The target is a FecR protein domain-containing protein from Mesorhizobium.

Target sequence: MTEKVHFDGNGDRLVIESGGSIIVRNGGNLRAEAGAVIDLPETVEFFAGTSFTLSTRERFVRTTSASAVSIIVPPYASVPFPPGTTRTVLQGGTGQVTFVAGDGVTINTPETLKISKRYATAMVVATDVQDVWDLVGYLEAA

Starting minibinder sequence: SEEEMRVMRYFTREWRKINDDMVDELDEVAARGDDAEAEAEMLRIMRKYQQRMGKLRNEFLIEMAEARAAN

Predicted complex (target, then binder):
């Protein structure tokens, strides 16, 4: 098989081989109807440092540091995250994770900006207002 | 808005439920040691809970979009 994107022999499955892709261009749409399942497991990225700036690459990050870790949510001018972008962080080391607003960034939270327990997670979501993010998760109470 | 904050509080509670289970499992593996076998098991556990969190994330995005439109 020389094609990296193809239907299988029965025509029942669309197969994307290593090196293949599906691209939905601006204005395109990918829709799952009610009852359909889209199962897209995220790769876990390990981070051993103490300061991590969110980027377009890492959707799920596990920290490993014993020292306090800052997760910086950058301004749109620095990293142009589209609305609806999510980034999840798991506090994997003994160092507490804190979300930090970059220049001009607002992070809305029902609690604090700190993950409250080792191995717990929190998620930031880019809202439809530029430089405004929502944070939900296993957070330390205010 | 008030509706947005209500959605955020609801999803914070649901997020905590999933994470309580995951934390328990990861703590158990960590107590056994930090060798390659333990690390592989922790990764397997994390991927298991990623699916549950992913469903909750998708519901959260829908509910927040609806809450913003209502305001």

All structures and binding outcomes here are computed predictions, not measurements.

## Trial 1

Is the p.Arg9Glu, p.Met46Tyr variant a poorer binder than the starting design, our first incumbent?

Prediction: Yes, a poorer binder. Binder position 9 only grazes target Pro110 either way. Tyr46 keeps methionine's packing against target Val44, Arg62 and Leu90 and adds a hydrogen bond to Arg62. However, binder Met22 loses target Leu90 and binder Met53 loses target Phe60, suggesting that the rigid ring disturbs its neighbours.

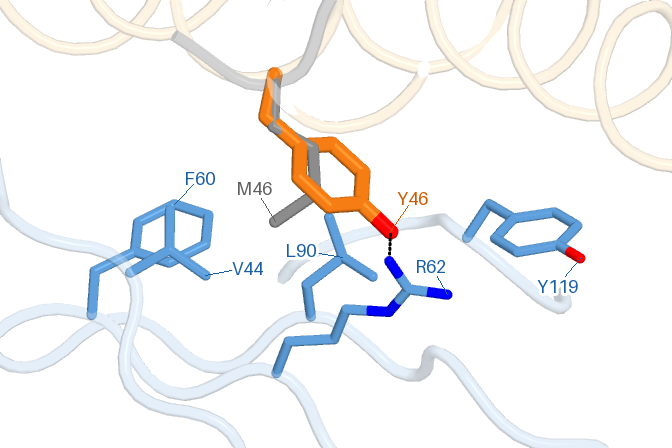
Binder p.Met46Tyr, with the old side chain gray, the new one orange, and target residues including Val44, Arg62 and Leu90 blue. The close-ups each come from a single predicted structure, whose polar contacts are dashed; only those that persist from model to model count as bonds in the text.

## Trial 2

Does the p.Asn19Ser, p.Gln50Glu variant retain, exceed or fall short of the incumbent's binding?

Prediction: It falls short. Binder Ser19 reproduces asparagine's hydrogen bonding to the backbone and side chain of target Thr121, and its packing against Tyr138. Binder position 50 leaves target Phe60 and brings a negative charge beside target Glu42. Repulsion is the likelier culprit, although neither mutation is tested alone.

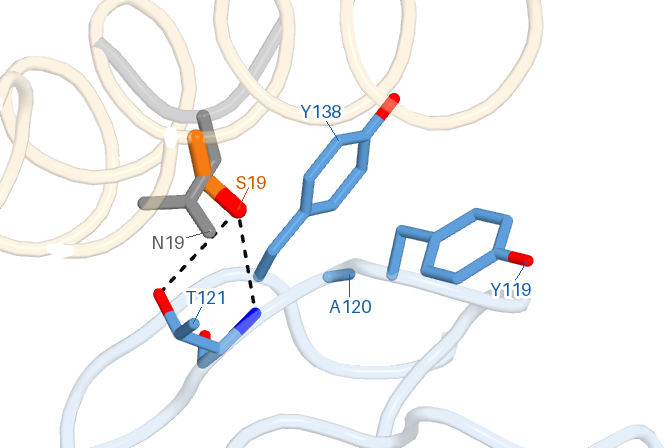
Binder p.Asn19Ser with target Tyr119, Ala120, Thr121 and Tyr138.

## Trial 3

Does combining p.Asn19Phe with p.Phe60Gln raise, lower or preserve binding?

Prediction: It lowers it sharply. In the incumbent, Asn19 hydrogen-bonds to target Thr121, and binder Phe60 covers target Met123, Val125 and Val136. The variant cannot be placed reliably on the target, so crowding at 19 and lost hydrophobic packing at 60 remain conjectures.

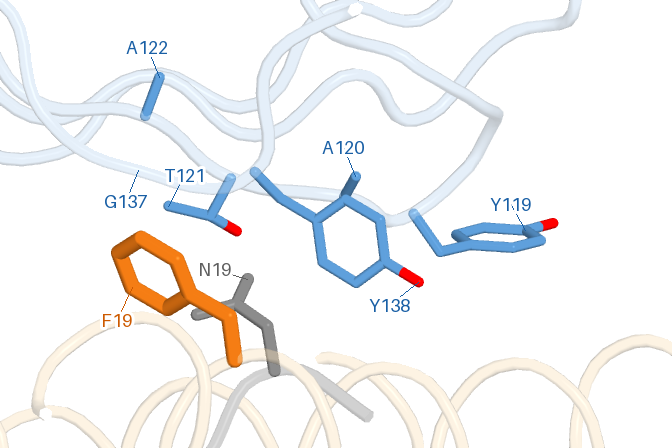
Binder p.Asn19Phe with target residues including Ala120, Thr121 and Tyr138.

## Trial 4

Together, p.Met8Gln and p.Val23Tyr would impair recognition of the target. True?

Prediction: True, and severely. Binder Gln8 hydrogen-bonds to the target backbone at Asn108 and Leu135 but gives up methionine's packing against Asp134 and Val136. Binder Tyr23 keeps target Lys117 and Tyr119 but loses Ala120, and the salt bridge from binder Glu39 to target Arg62 disappears. Polar groups must shed water to pair up, so the new bonds may not repay the lost packing.

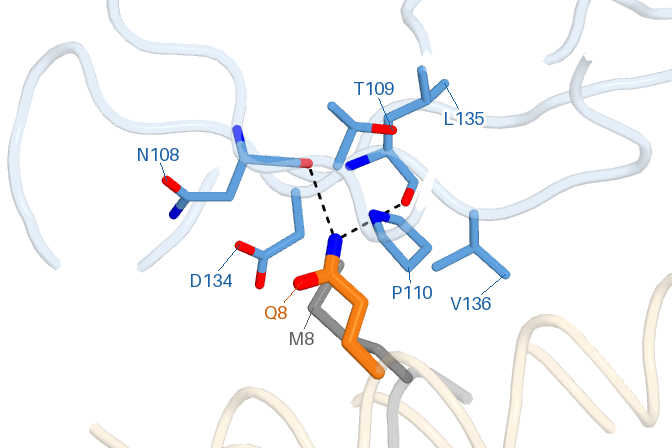
Binder p.Met8Gln with target residues including Asn108, Pro110, Leu135 and Val136.

## Trial 5

In what direction, if any, would p.Asn19Trp with p.Met42Leu move binding?

Prediction: Steeply downward. The incumbent's Asn19 sits against target Thr121 and Tyr138, and its Met42 against target Tyr119. No trustworthy bound arrangement emerges for the variant. Another large ring at 19 accompanying another large loss suggests limited room there, though Leu42 may contribute.

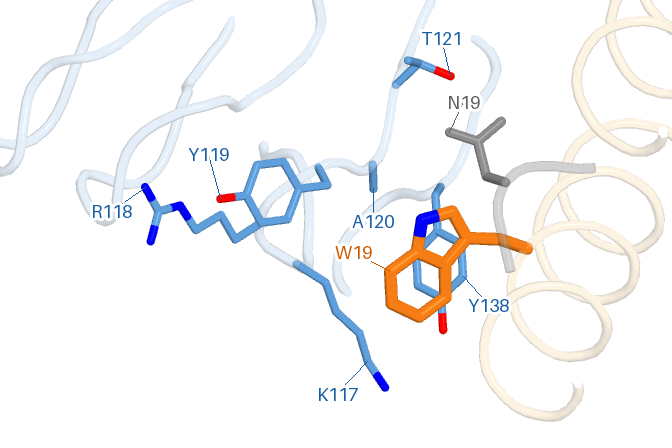
Binder p.Asn19Trp with target residues including Tyr119, Thr121 and Tyr138.

## Trial 6

With p.Asp20Glu and p.Leu61Phe, would the binder hold the target more firmly?

Prediction: No, less firmly. Binder Glu20 still touches target Tyr138 but lacks aspartate's hydrogen bond to it. Binder Phe61 adds target Gly84 to leucine's partners, Thr86 and Val125, while binder Arg68 loses its salt bridge to target Asp128. The broader packing apparently fails to offset the lost polar contacts.

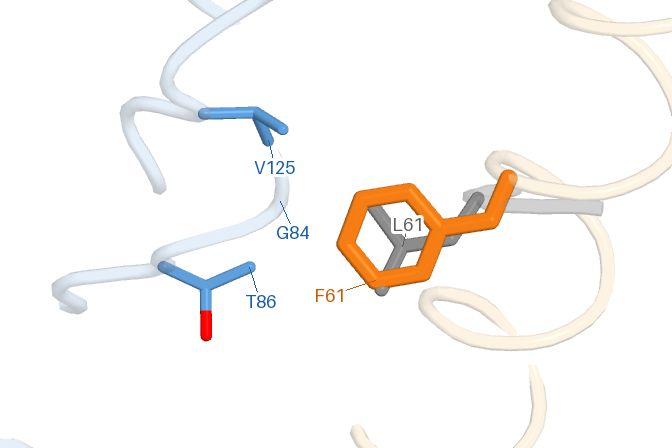
Binder p.Leu61Phe with target Gly84, Thr86 and Val125.

## Trial 7

Is the p.Asn19Gly, p.Arg68Lys variant a poorer binder than the incumbent?

Prediction: No, a roughly equivalent one, so the incumbent stays. Binder Gly19 forfeits the hydrogen bonds to target Thr121 and hardly reaches Tyr138. Binder position 68 switches its salt bridge from target Asp128 to Asp134. Asparagine's bonds therefore seem dispensable, although new packing by binder Met5, Met8 and Trp15 may compensate.

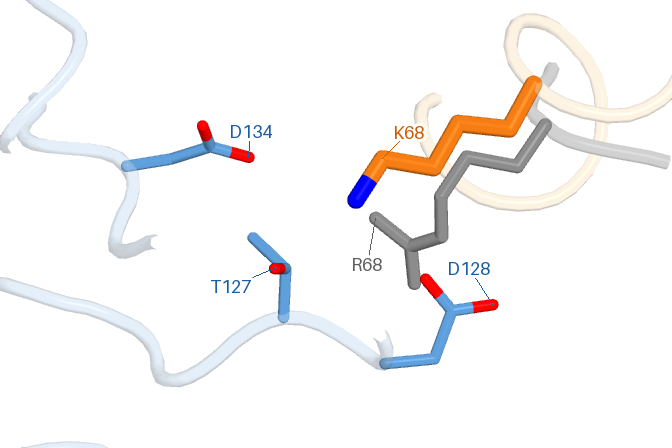
Binder p.Arg68Lys with target Thr127, Asp128 and Asp134.

## Trial 8

Does the p.Met22Val, p.Glu39Ile variant retain, exceed or fall short of the incumbent's binding?

Prediction: It falls far short. Binder Met22 reaches target Leu90, whereas the shorter valine merely brushes Tyr119. Binder Ile39 cannot replace glutamate's salt bridge to target Arg62 and scarcely meets Phe46. Both replacements also branch near the backbone, which helices generally disfavor, so reach, charge and helix stability could all matter.

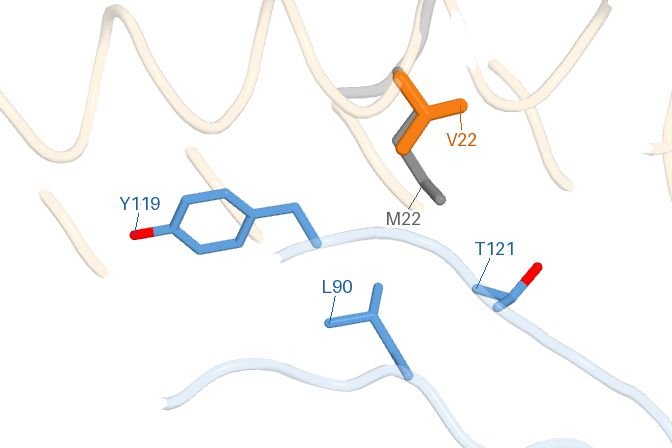
Binder p.Met22Val with target Leu90, Tyr119 and Thr121.

## Trial 9

Does pairing p.Arg9Lys with p.Phe60Tyr raise, lower or preserve binding?

Prediction: It roughly preserves it, and neither mutation is kept. Binder position 9 goes from skimming target Pro110 to having no lasting contact. Binder Tyr60 retains target Val125 and exchanges packing against Met123 and Val136 for a hydrogen bond to Asp134. Binder Glu39 and Arg68 also lose their salt bridges, so the contacts do not fully explain the tie.

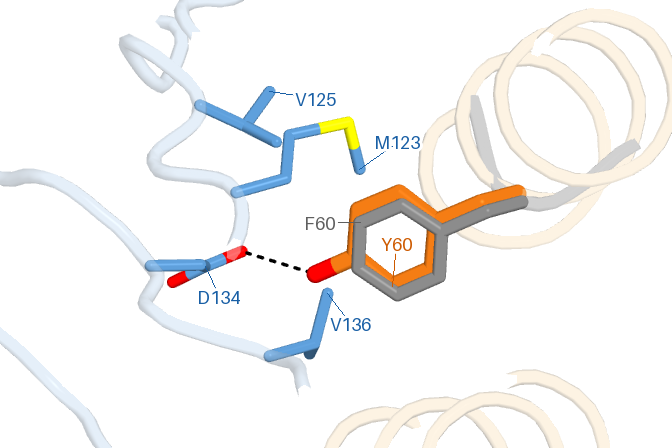
Binder p.Phe60Tyr with target Met123, Val125, Asp134 and Val136.

## Trial 10

Introducing p.Thr12His and p.Asn19Phe would impair recognition of the target. True?

Prediction: True, recognition would suffer greatly. Binder Thr12 lies lightly against target Pro110, Glu111, Val136 and Gly137, and binder Asn19 bonds to target Thr121. The variant's placement is too uncertain to read new contacts. That has now happened with every aromatic residue at 19, whatever the partner mutation, strengthening the case for crowding.

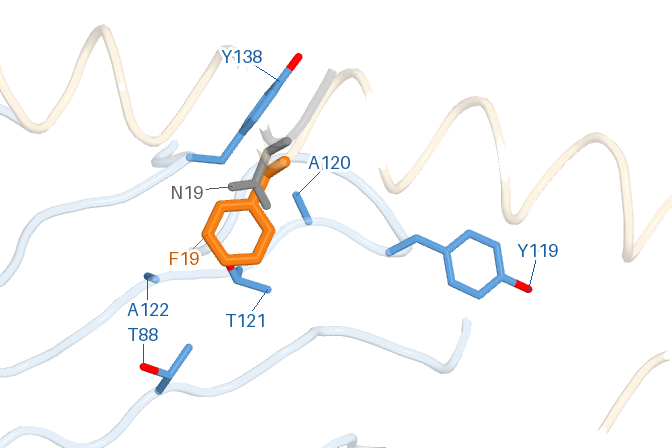
Binder p.Asn19Phe, superimposed on the incumbent's pose, with target residues including Thr88, Thr121 and Tyr138.

## Trial 11

Which way, if at all, would p.Leu43Val with p.Gln50Asn move binding?

Prediction: Downward. Both side chains get shorter. Binder Val43 keeps target Phe46 but no longer reaches Val44, while binder Asn50, like glutamine, rests against target Phe60. Further along the helix, binder Met53 loses that same Phe60, and binder Arg57 loses its salt bridge to target Glu42. This helix may need longer side chains to sit properly.

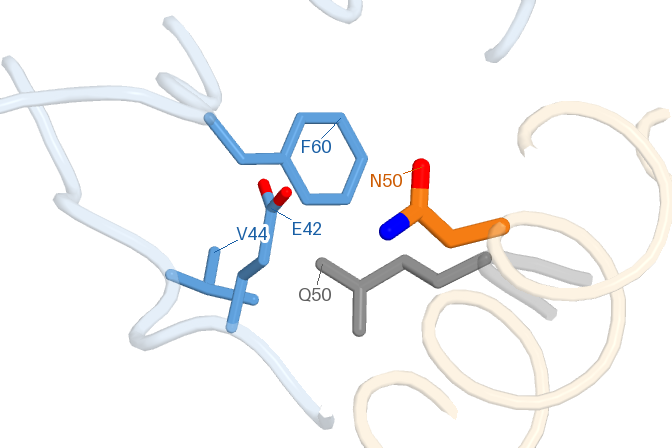
Binder p.Gln50Asn with target Glu42, Val44 and Phe60.

## Trial 12

If it carried p.Asn19Val and p.Gln51Arg, would the binder grip the target more firmly?

Prediction: No, much less firmly. Binder Val19 touches target Ala120 and Tyr138 but loses the hydrogen bonds to Thr121. Binder Arg51 drops glutamine's hydrogen bond to target Asp39 and finds no stable partner. Since the glycine variant tolerates losing the Thr121 bonds, valine's branched shape or the change at 51 is a more plausible cause.

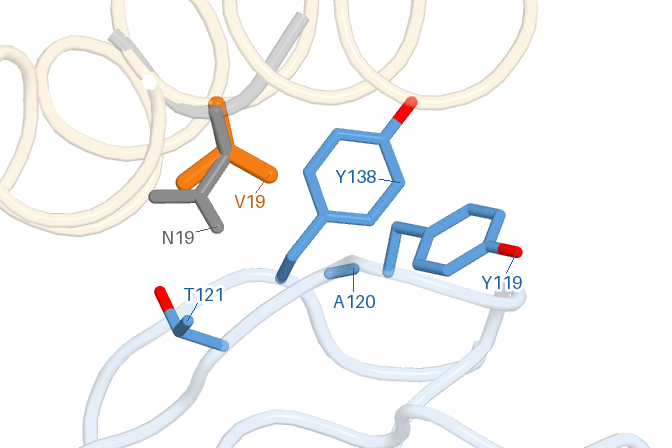
Binder p.Asn19Val with target Tyr119, Ala120, Thr121 and Tyr138.

## Trial 13

Is the p.Trp15Met, p.Met46Tyr variant a poorer binder than the incumbent?

Prediction: Yes, far poorer. Binder Trp15 hydrogen-bonds to target Thr121 and lies against Met123 and Gly137; methionine retains only Gly137. Binder Tyr46 again bonds to target Arg62, this time losing Val44. The drop is larger than with Tyr46 in trial 1, suggesting that tryptophan's broad ring and hydrogen-bond donor matter.

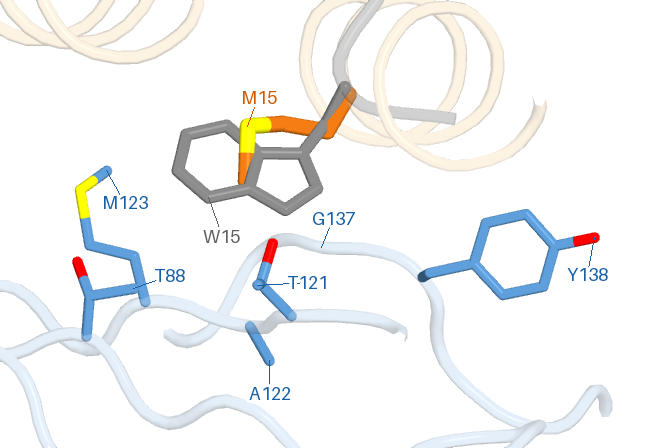
Binder p.Trp15Met with target residues including Thr121, Met123 and Gly137.

## Trial 14

Does the p.Asp27Glu, p.Leu43Met variant retain, exceed or fall short of the incumbent's binding?

Prediction: It exceeds it, and becomes the incumbent. Binder position 27 still rests against target Tyr119, and binder position 43 against target Val44 and Phe46, so the contacts alone do not explain the gain. Longer, more flexible side chains may meet the same partners more comfortably. Both mutations carry forward.

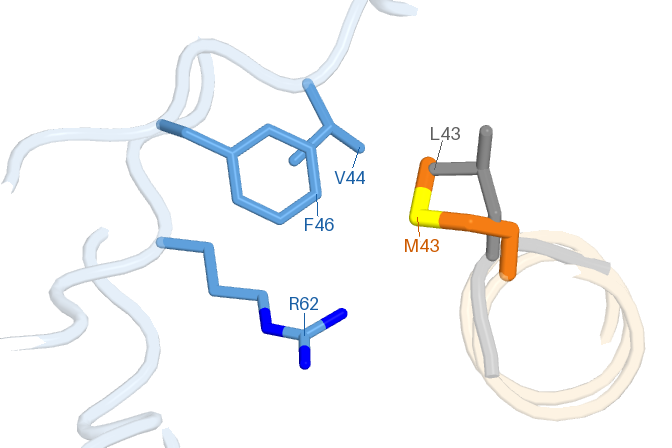
Binder p.Leu43Met with target Val44, Phe46 and Arg62.

## Trial 15

On the new incumbent, does p.Asn19Gly with p.Arg68Lys raise, lower or preserve binding?

Prediction: It approximately preserves it, leaving the incumbent in place. Binder Gly19 again gives up the bonds to target Thr121. Binder Arg68 here touches target Thr127 and pairs with Asp128 and Asp134, whereas lysine keeps only Asp128. A new hydrogen bond from binder Thr12 to the backbone of target Gly137 may offset some of these losses.

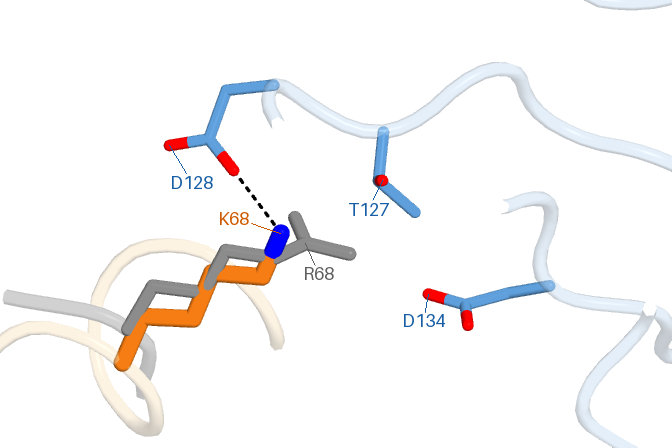
Binder p.Arg68Lys with target Thr127, Asp128 and Asp134.

## Trial 16

Adding p.Met8Leu and p.Ala30Asp would impair recognition of the target. True?

Prediction: Not true; recognition would improve, and both mutations are kept. Binder Leu8 stays against target Asn108, Pro110 and Asp134, though it loses Thr109 and Val136. Binder Asp30 retains alanine's packing against target Tyr119 and adds a hydrogen bond to it and a salt bridge to Arg118. These polar contacts plausibly drive the gain, but neither mutation is isolated.

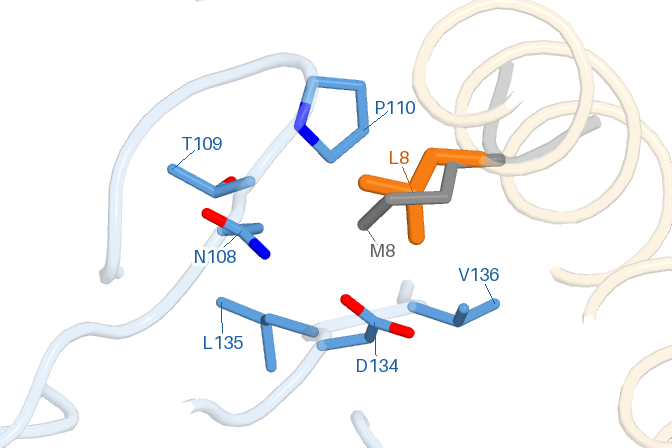
Binder p.Met8Leu with target residues including Asn108, Pro110, Asp134 and Val136.

## The final design

The best design carries p.Met8Leu, p.Asp27Glu, p.Ala30Asp and p.Leu43Met, and is predicted to bind far better than the starting design.

Final sequence: SEEEMRVLRYFTREWRKINDDMVDELEEVDARGDDAEAEAEMMRIMRKYQQRMGKLRNEFLIEMAEARAAN

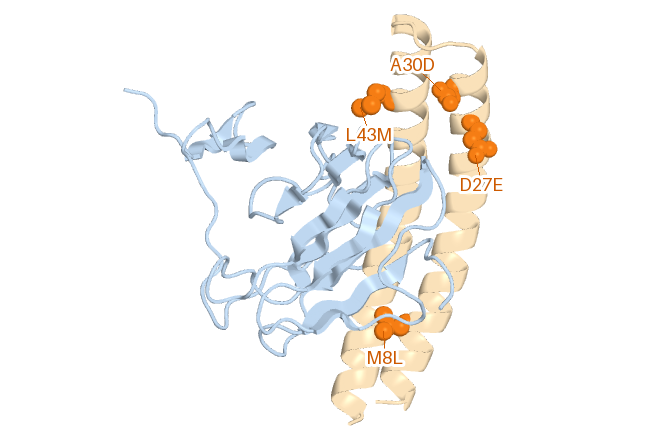
The whole final complex, with the target pale blue, the binder pale orange and the side chains that differ from the start as orange spheres.

## What this target wants

The predictions favor two helices laid across the target's strands and adjoining loops, though paired mutations make each position's preference an inference. On the first helix, they favor Trp15 against target Thr121 and Met123, asparagine or glycine at 19, and nonpolar leucine or methionine at 8 against target Pro110. Binder Asp20 bonds to target Tyr138, and binder Met22 reaches target Leu90. Binder Val23, Glu27 and Asp30 gather around target Tyr119, with the aspartate also pairing with target Arg118.

On the second helix, they favor flexible methionines at 43 and 46 over target Val44, Phe46 and Leu90, neutral glutamine at 50, and an aromatic ring at 60 against target Val125. Binder Glu39, Arg57 and Arg68 complement the charges of target Arg62, Glu42 and Asp134, respectively.

The predictions argue against aromatic residues or valine at binder position 19, tyrosine at 46, an acid beside target Glu42, and shorter side chains at binder positions 15, 22 and 43. They also tend not to reward an extra hydrogen bond that comes at the cost of surrounding packing.